Designing a minibinder against a COQ10 START domain protein

The target is a coenzyme Q-binding protein COQ10 START domain-containing protein, or possibly one domain of it. Its site combines an exposed strand and the following loop with a nearby stretch of sheet and the C-terminal helix.

Target sequence: MHKVQRSVLVPYSAAQMFDLVADVEKYPEFMPWCGGAEVHSRSEHGMQASILISFAGLKQRFSTRNTHDYPQRIDLELVDGPFSMLVGHWVFQPLAEDACKVLFTLEYAFSNRALEMVVGPVFNRIAASFIDSFTKRAQAKYGE

Starting 78-residue minibinder: QSPIPIAVLIGKKMSLKEQIELAKSILRRLLKVEGGYDAEKLRFKVKRLGKNIEEIEAYDENGNFVEVYEVELLPPNQ

The predicted pose of the binder on its target:
Amino acid sequence: MHKVQRSVLVPYSAAQMFDLVADVEKYPEFMPWCGGAEVHSRSEHGMQASILISFAGLKQRFSTRNTHDYPQRIDLELVDGPFSMLVGHWVFQPLAEDACKVLFTLEYAFSNRALEMVVGPVFNRIAASFIDSFTKRAQAKYGE
Amino acid sequence: QSPIPIAVLIGKKMSLKEQIELAKSILRRLLKVEGGYDAEKLRFKVKRLGKNIEEIEAYDENGNFVEVYEVELLPPNQ
């Protein structure tokens, strides 16, 4: 069982940060580990999407079902991948019209020991990097 | 006892001094919302921890320690 939990304060609105995280199709533009992203379904209530990890010799796809409570919350759960379980959420707590507190929690376990040994080192690093990656993306998109 | 600081990620292209002032502004809002503090009466002490990492300590109007935060800054513009 692995768990990532991070909380950060950013000078961007809850809606701005929500929009970055929800725009899964843009992940390949700024996440060097992301070899591709597909959105299979989308509505005002969420999406189902697949992410291709292409990093350090690893190519691994996984899919999630994401539930949206715009603009303050995204819940995600596993649809398919090298995991026996994966569940998480993003919370974007407004502090002002131009600032929010971003909370990210992800819990996951690999389907077996071999997958943990092969995929684990890469995925653990990716999971720990999400908040930093979105903060840098926010600076590039909104900070000018 | 030192709690794990909550990180403030500025992520805006501006001078280091401007980034620190923005971080203080965000912390005032946080402490008002979550702690009920009078935002205008909070005092801050800033200490450099390393490359692009600052520590900001918050104090109330009576000088009592409130909380400590780690602030990650963007590298300075040229």

Every structure and every effect on binding described here comes from calculation, with nothing measured in an experiment. Each step mutates the running best binder and is compared with it.

1. Q: Binder R29, in the first helix, rests against target A96. What does R29L do? A: Predicted binding is weaker, and no reliable bound structure emerges to explain why. The starting design remains the running best.

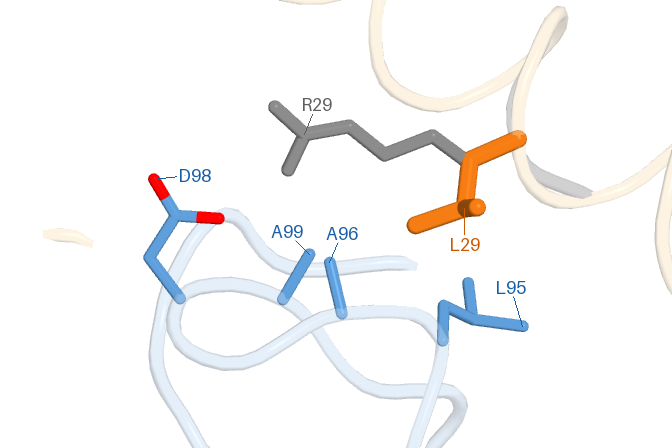
R29L near target L95, A96, D98 and A99, with the old side chain gray, the new one orange and target residues blue. These views use one predicted model apiece and draw its polar contacts as dashes; a bond that most other predictions lack is treated as absent in the text.

2. Q: In the binder's first strand, A7 and L9 pair with the backbone of target L9, and binder L9 also touches target V8 and T135. The binder's helical E34 forms a salt bridge with target K101. How does A7S/L9R/E34V fare? A: Predicted affinity falls, and the binder's placement is uncertain. Burying a charge or losing the salt bridge could be responsible, but their effects cannot be separated.

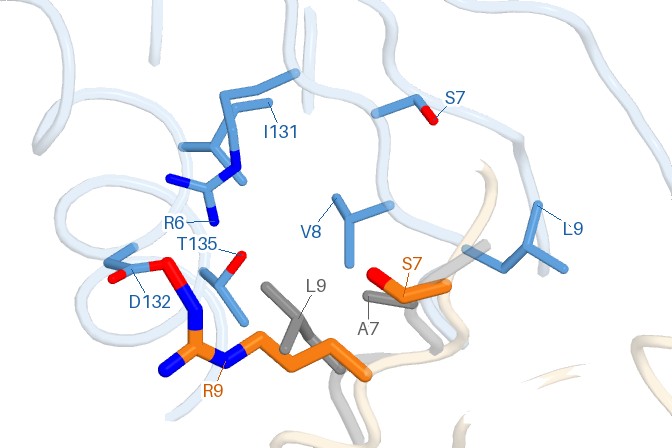
L9R and A7S beside target S7, V8, L9 and T135.

3. Q: Binder L22, in the first helix, touches P11 in the target's loop. What follows from L22F? A: The calculation disfavors it. With no dependable model of the complex, the cause stays open.

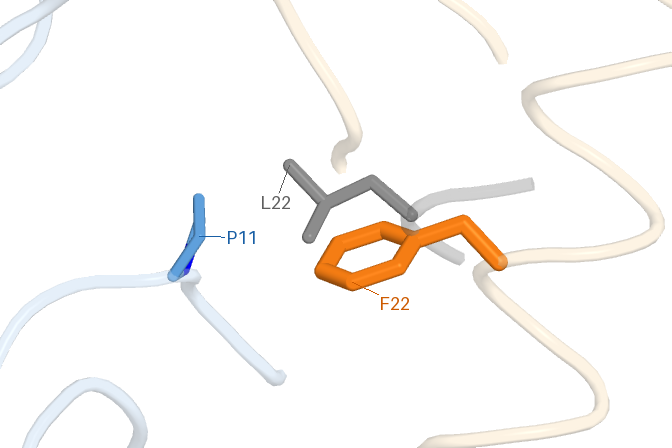
L22F beside target P11.

4. Q: Binder G11, in a loop, makes a backbone hydrogen bond to target Y12. What happens with G11P? A: Predicted affinity rises sharply, making this the running best. The proline trades that bond for packing against target P11, the binder shifts, and its L9 now reaches target V10, Y12 and Q139. Proline's restricted backbone probably helps seat the neighboring strand.

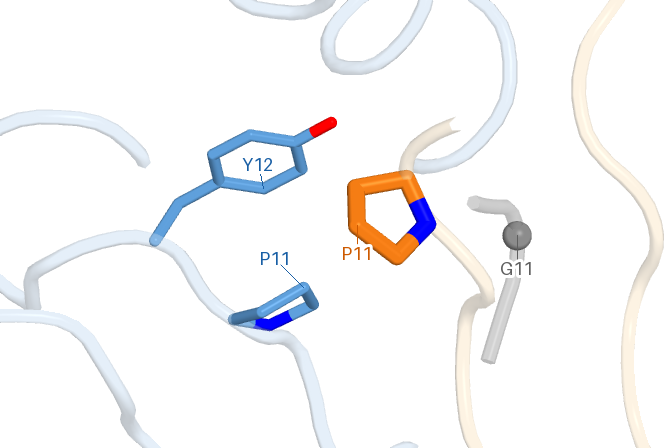
G11P with target P11 and Y12.

5. Q: Binder E34 pairs its negative charge with target K101. What is the effect of E34Y? A: The modelled interaction gets much weaker, so glutamate stays. The variant has no trustworthy placement, suggesting that this version of the binder depends on the salt bridge.

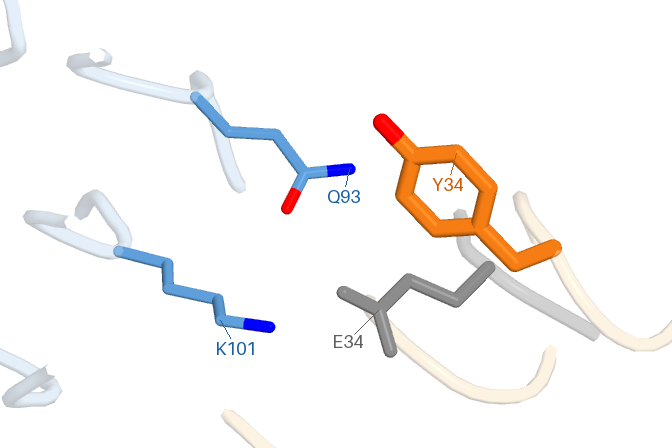
E34Y near target Q93 and K101.

6. Q: The binder's P11 lies against the target's P11. How does P11Y compare? A: Predicted affinity decreases greatly, and proline is retained. Tyrosine touches target T135, K136 and Q139 and makes a backbone hydrogen bond to target Y12. However, binder L9 loses target Y12 and Q139, and binder I10 loses its backbone bond to that glutamine. The strand's seating apparently matters more than the added contacts.

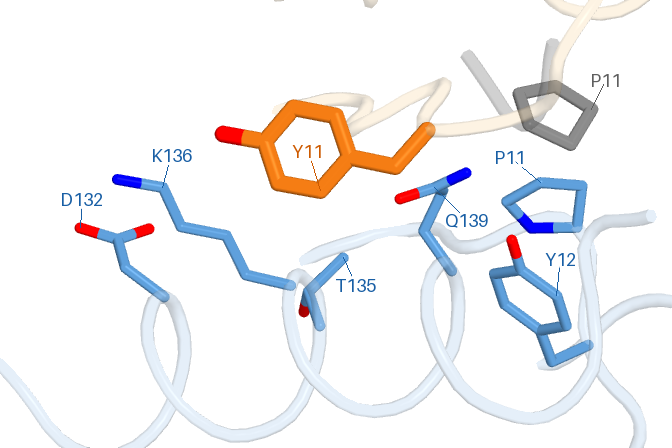
P11Y among target P11, Y12, T135, K136 and Q139.

7. Q: Binder A7 touches target V8 and pairs with target L9, binder V8 leans on that same leucine, and binder E34 bridges to target K101. What comes of A7F/V8M/E34Y? A: Predicted binding is far weaker, with no convincing bound arrangement. E34Y alone is already costly in this design, so the bulkier strand residues cannot be judged separately.

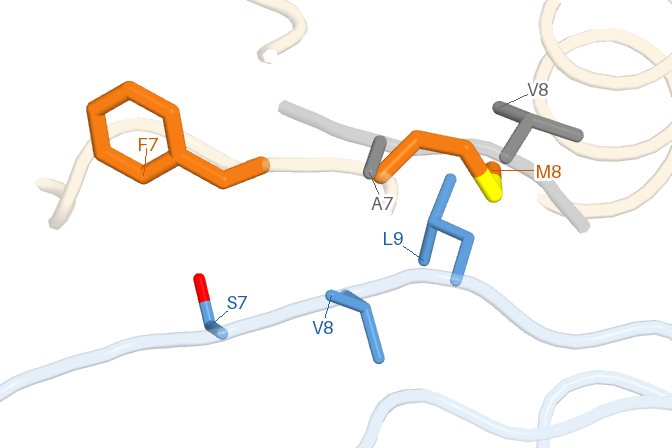
A7F and V8M alongside target S7, V8 and L9.

8. Q: In the running best, which carries G11P, binder L22 has no consistent contact with the target. What does L22F do here? A: The modelled interaction gets much stronger, and the mutation is kept. Binder F22 reaches target P11. Binder I6 and A7 gain packing and backbone pairing, respectively, with target S7, and binder E72 forms a salt bridge with target R6, while binder P75 loses a backbone bond to target Q139. Given step 3, the larger ring probably fits only after the shift that comes with G11P.

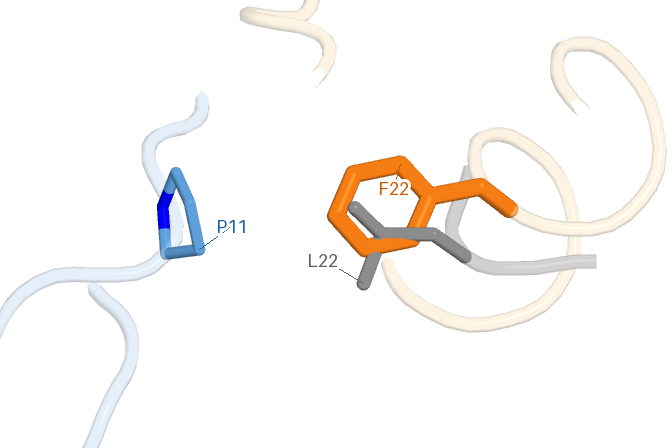
L22F next to target P11.

9. Q: Binder E72, in the fourth strand, makes that salt bridge with target R6. Where does E72L lead? A: Predicted affinity falls, so the running best is unchanged. Leucine finds no lasting partner on the target, and the lost charge pairing is the likely cost.

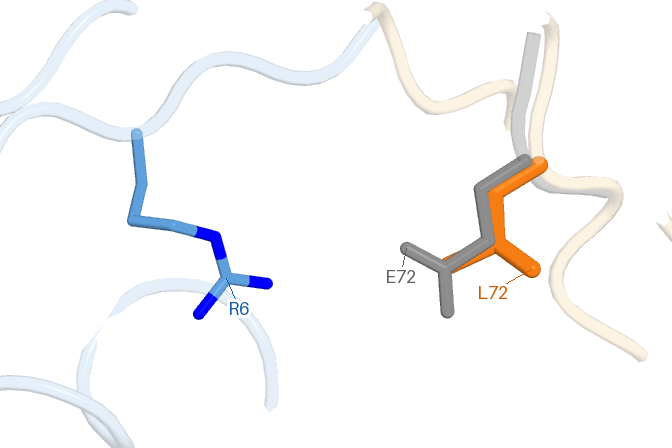
E72L near target R6.

10. Q: Binder E34 still pairs with target K101. How does E34Y fare with F22 in the binder? A: Predicted binding is about the same, and the mutation is not adopted. Tyrosine lies against target Q93 and L95 and hydrogen-bonds to the backbone of target P94, while binder I6 gains target K101. Binder R29, L30 and V33 lose their packing with target A96, L9 and Q93, respectively. Gains seem to offset losses, perhaps because the binder is better anchored than in step 5.

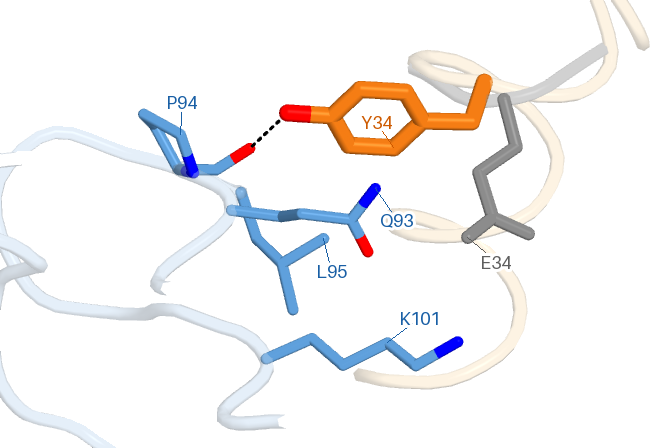
E34Y with target Q93, P94, L95 and K101.

11. Q: Binder L9 nestles among target V10, P11, Y12, T135 and Q139. Binder R29 touches target A96 and bridges to target D98, while the binder's loop residue N77 hydrogen-bonds with target K136 and Q139. What does L9F/R29F/N77L do? A: The combination is disfavored by the calculation. Binder F9 keeps the strand pairing but loses target V10 and P11. Binder F29 swaps the salt bridge for contact with target L95, and binder L77 touches target K136 without hydrogen-bonding to it. Any of these losses could contribute.

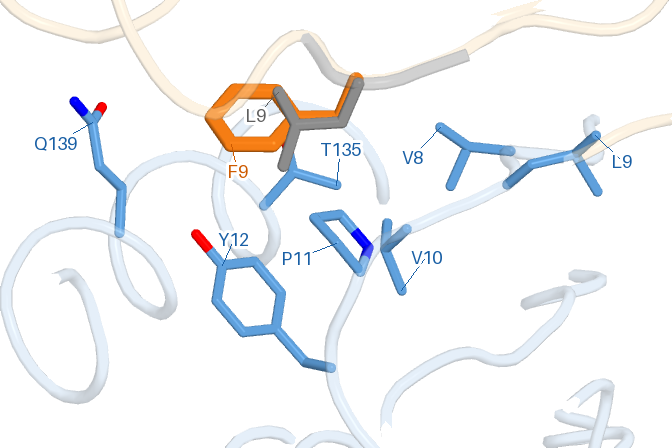
L9F among target V10, P11, Y12, T135 and Q139.

12. Q: Binder L9 sits between the target's loop and helix. From the binder's helix, L27 touches target L9, and V33 touches target Q93 and L95. What about L9K/L27M/V33A? A: Predicted affinity decreases steeply, and the complex cannot be modelled reliably. A lysine in largely nonpolar surroundings is a plausible cause, though the other mutations may share the blame.

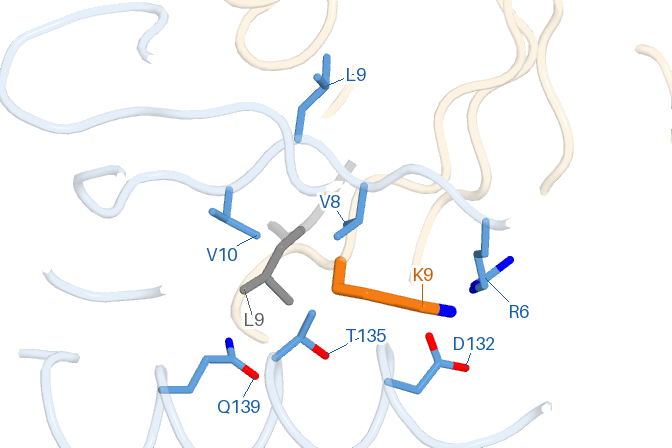
L9K near target V8, V10, T135 and Q139.

13. Q: Binder L9 spans from target V10 and Y12 to target T135 and Q139. What does the smaller side chain of L9V change? A: Predicted binding is weaker, and leucine stays. Valine keeps the strand pairing but misses target Y12. Hydrogen bonds from binder A7 to target S7 and from binder N77 to target K136 and Q139 disappear, although binder L74 gains one to target Q139. The shorter side chain probably fills the space less well.

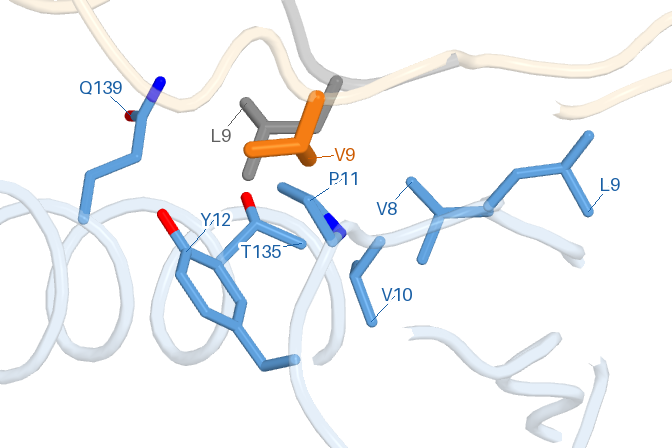
L9V with target V10, P11, Y12, T135 and Q139.

14. Q: Binder I6, in the first strand, covers target S7 and L9. What results from I6N? A: The modelled interaction gets far weaker, leaving no clear binding arrangement. Asparagine is polar and less suited to strands, so it may undermine both packing and pairing.

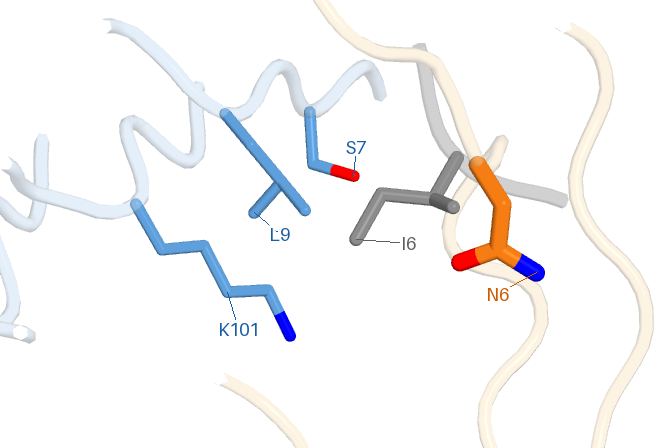
I6N beside target S7, L9 and K101.

15. Q: Binder A7 pairs with target S7 and L9 and touches target V8. In the binder's helix, I26 contacts target L9 and L95, and R29 contacts target A96 and D98. How does A7S/I26M/R29L fare? A: Predicted affinity increases, and all three mutations enter the running best. Serine keeps alanine's contacts and adds a hydrogen bond to target R6. Methionine lies against target L9, V10 and A99, and leucine against target L95. The added bond and rearranged nonpolar packing may outweigh the lost salt bridge, but no single mutation can take the credit.

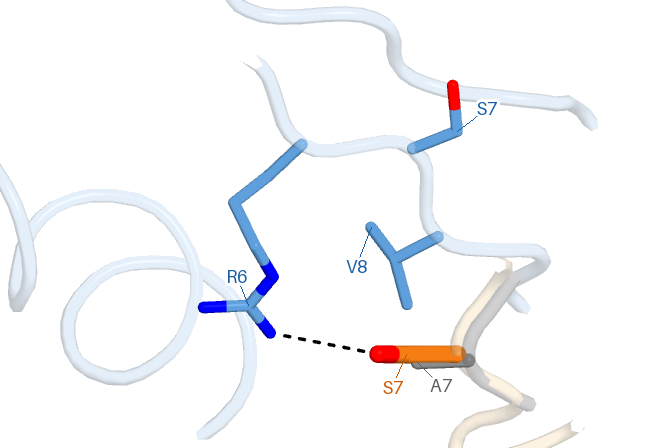
A7S with target R6, S7 and V8.

16. Q: Binder L29 now rests on target L95. What does L29W bring? A: Predicted affinity is essentially unchanged, so leucine remains. Tryptophan spreads over target L95, A96 and A99, but the wider coverage seems to offer no net benefit.

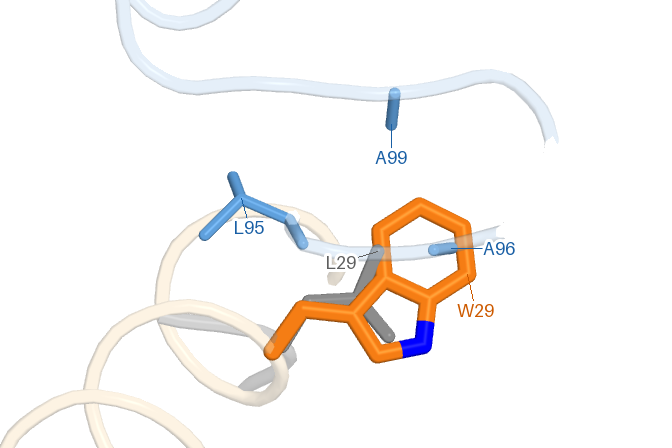
L29W near target L95, A96 and A99.

The best design overall comes from step 15 and carries A7S/G11P/L22F/I26M/R29L. Its predicted binding is far stronger than the starting design's, and its interface is modelled with confidence.

Final sequence: QSPIPISVLIPKKMSLKEQIEFAKSMLRLLLKVEGGYDAEKLRFKVKRLGKNIEEIEAYDENGNFVEVYEVELLPPNQ

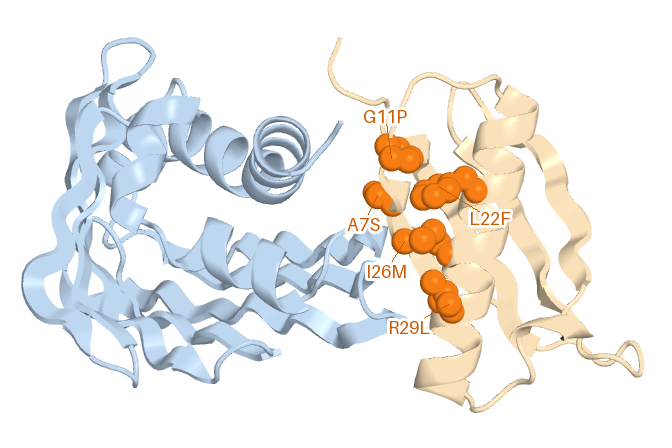
The whole final complex, with the target pale blue, the binder pale orange and side chains that differ from the start as orange spheres.

The predictions favor a binder strand that pairs with the backbone of target S7 and L9, with nonpolar isoleucine at binder position 6 and leucine at 9. Against target P11, they favor proline at binder position 11 and, once that is present, phenylalanine at 22. Serine at binder position 7, methionine at 26 and leucine at 29 are favored as a set, offering a hydrogen bond to target R6 and nonpolar cover for target L9 and L95. Binder L30 and V33 extend that cover, while binder N77 hydrogen-bonds to the target's helix.

The calculation also supports glutamate at binder position 34, facing target K101, and at 72, although the latter's bridge to target R6 is not among the final contacts. It argues against asparagine at binder position 6, tyrosine at 11 and valine at 9. Charged or aromatic residues at binder position 9 also look unpromising, though they appear only alongside other mutations.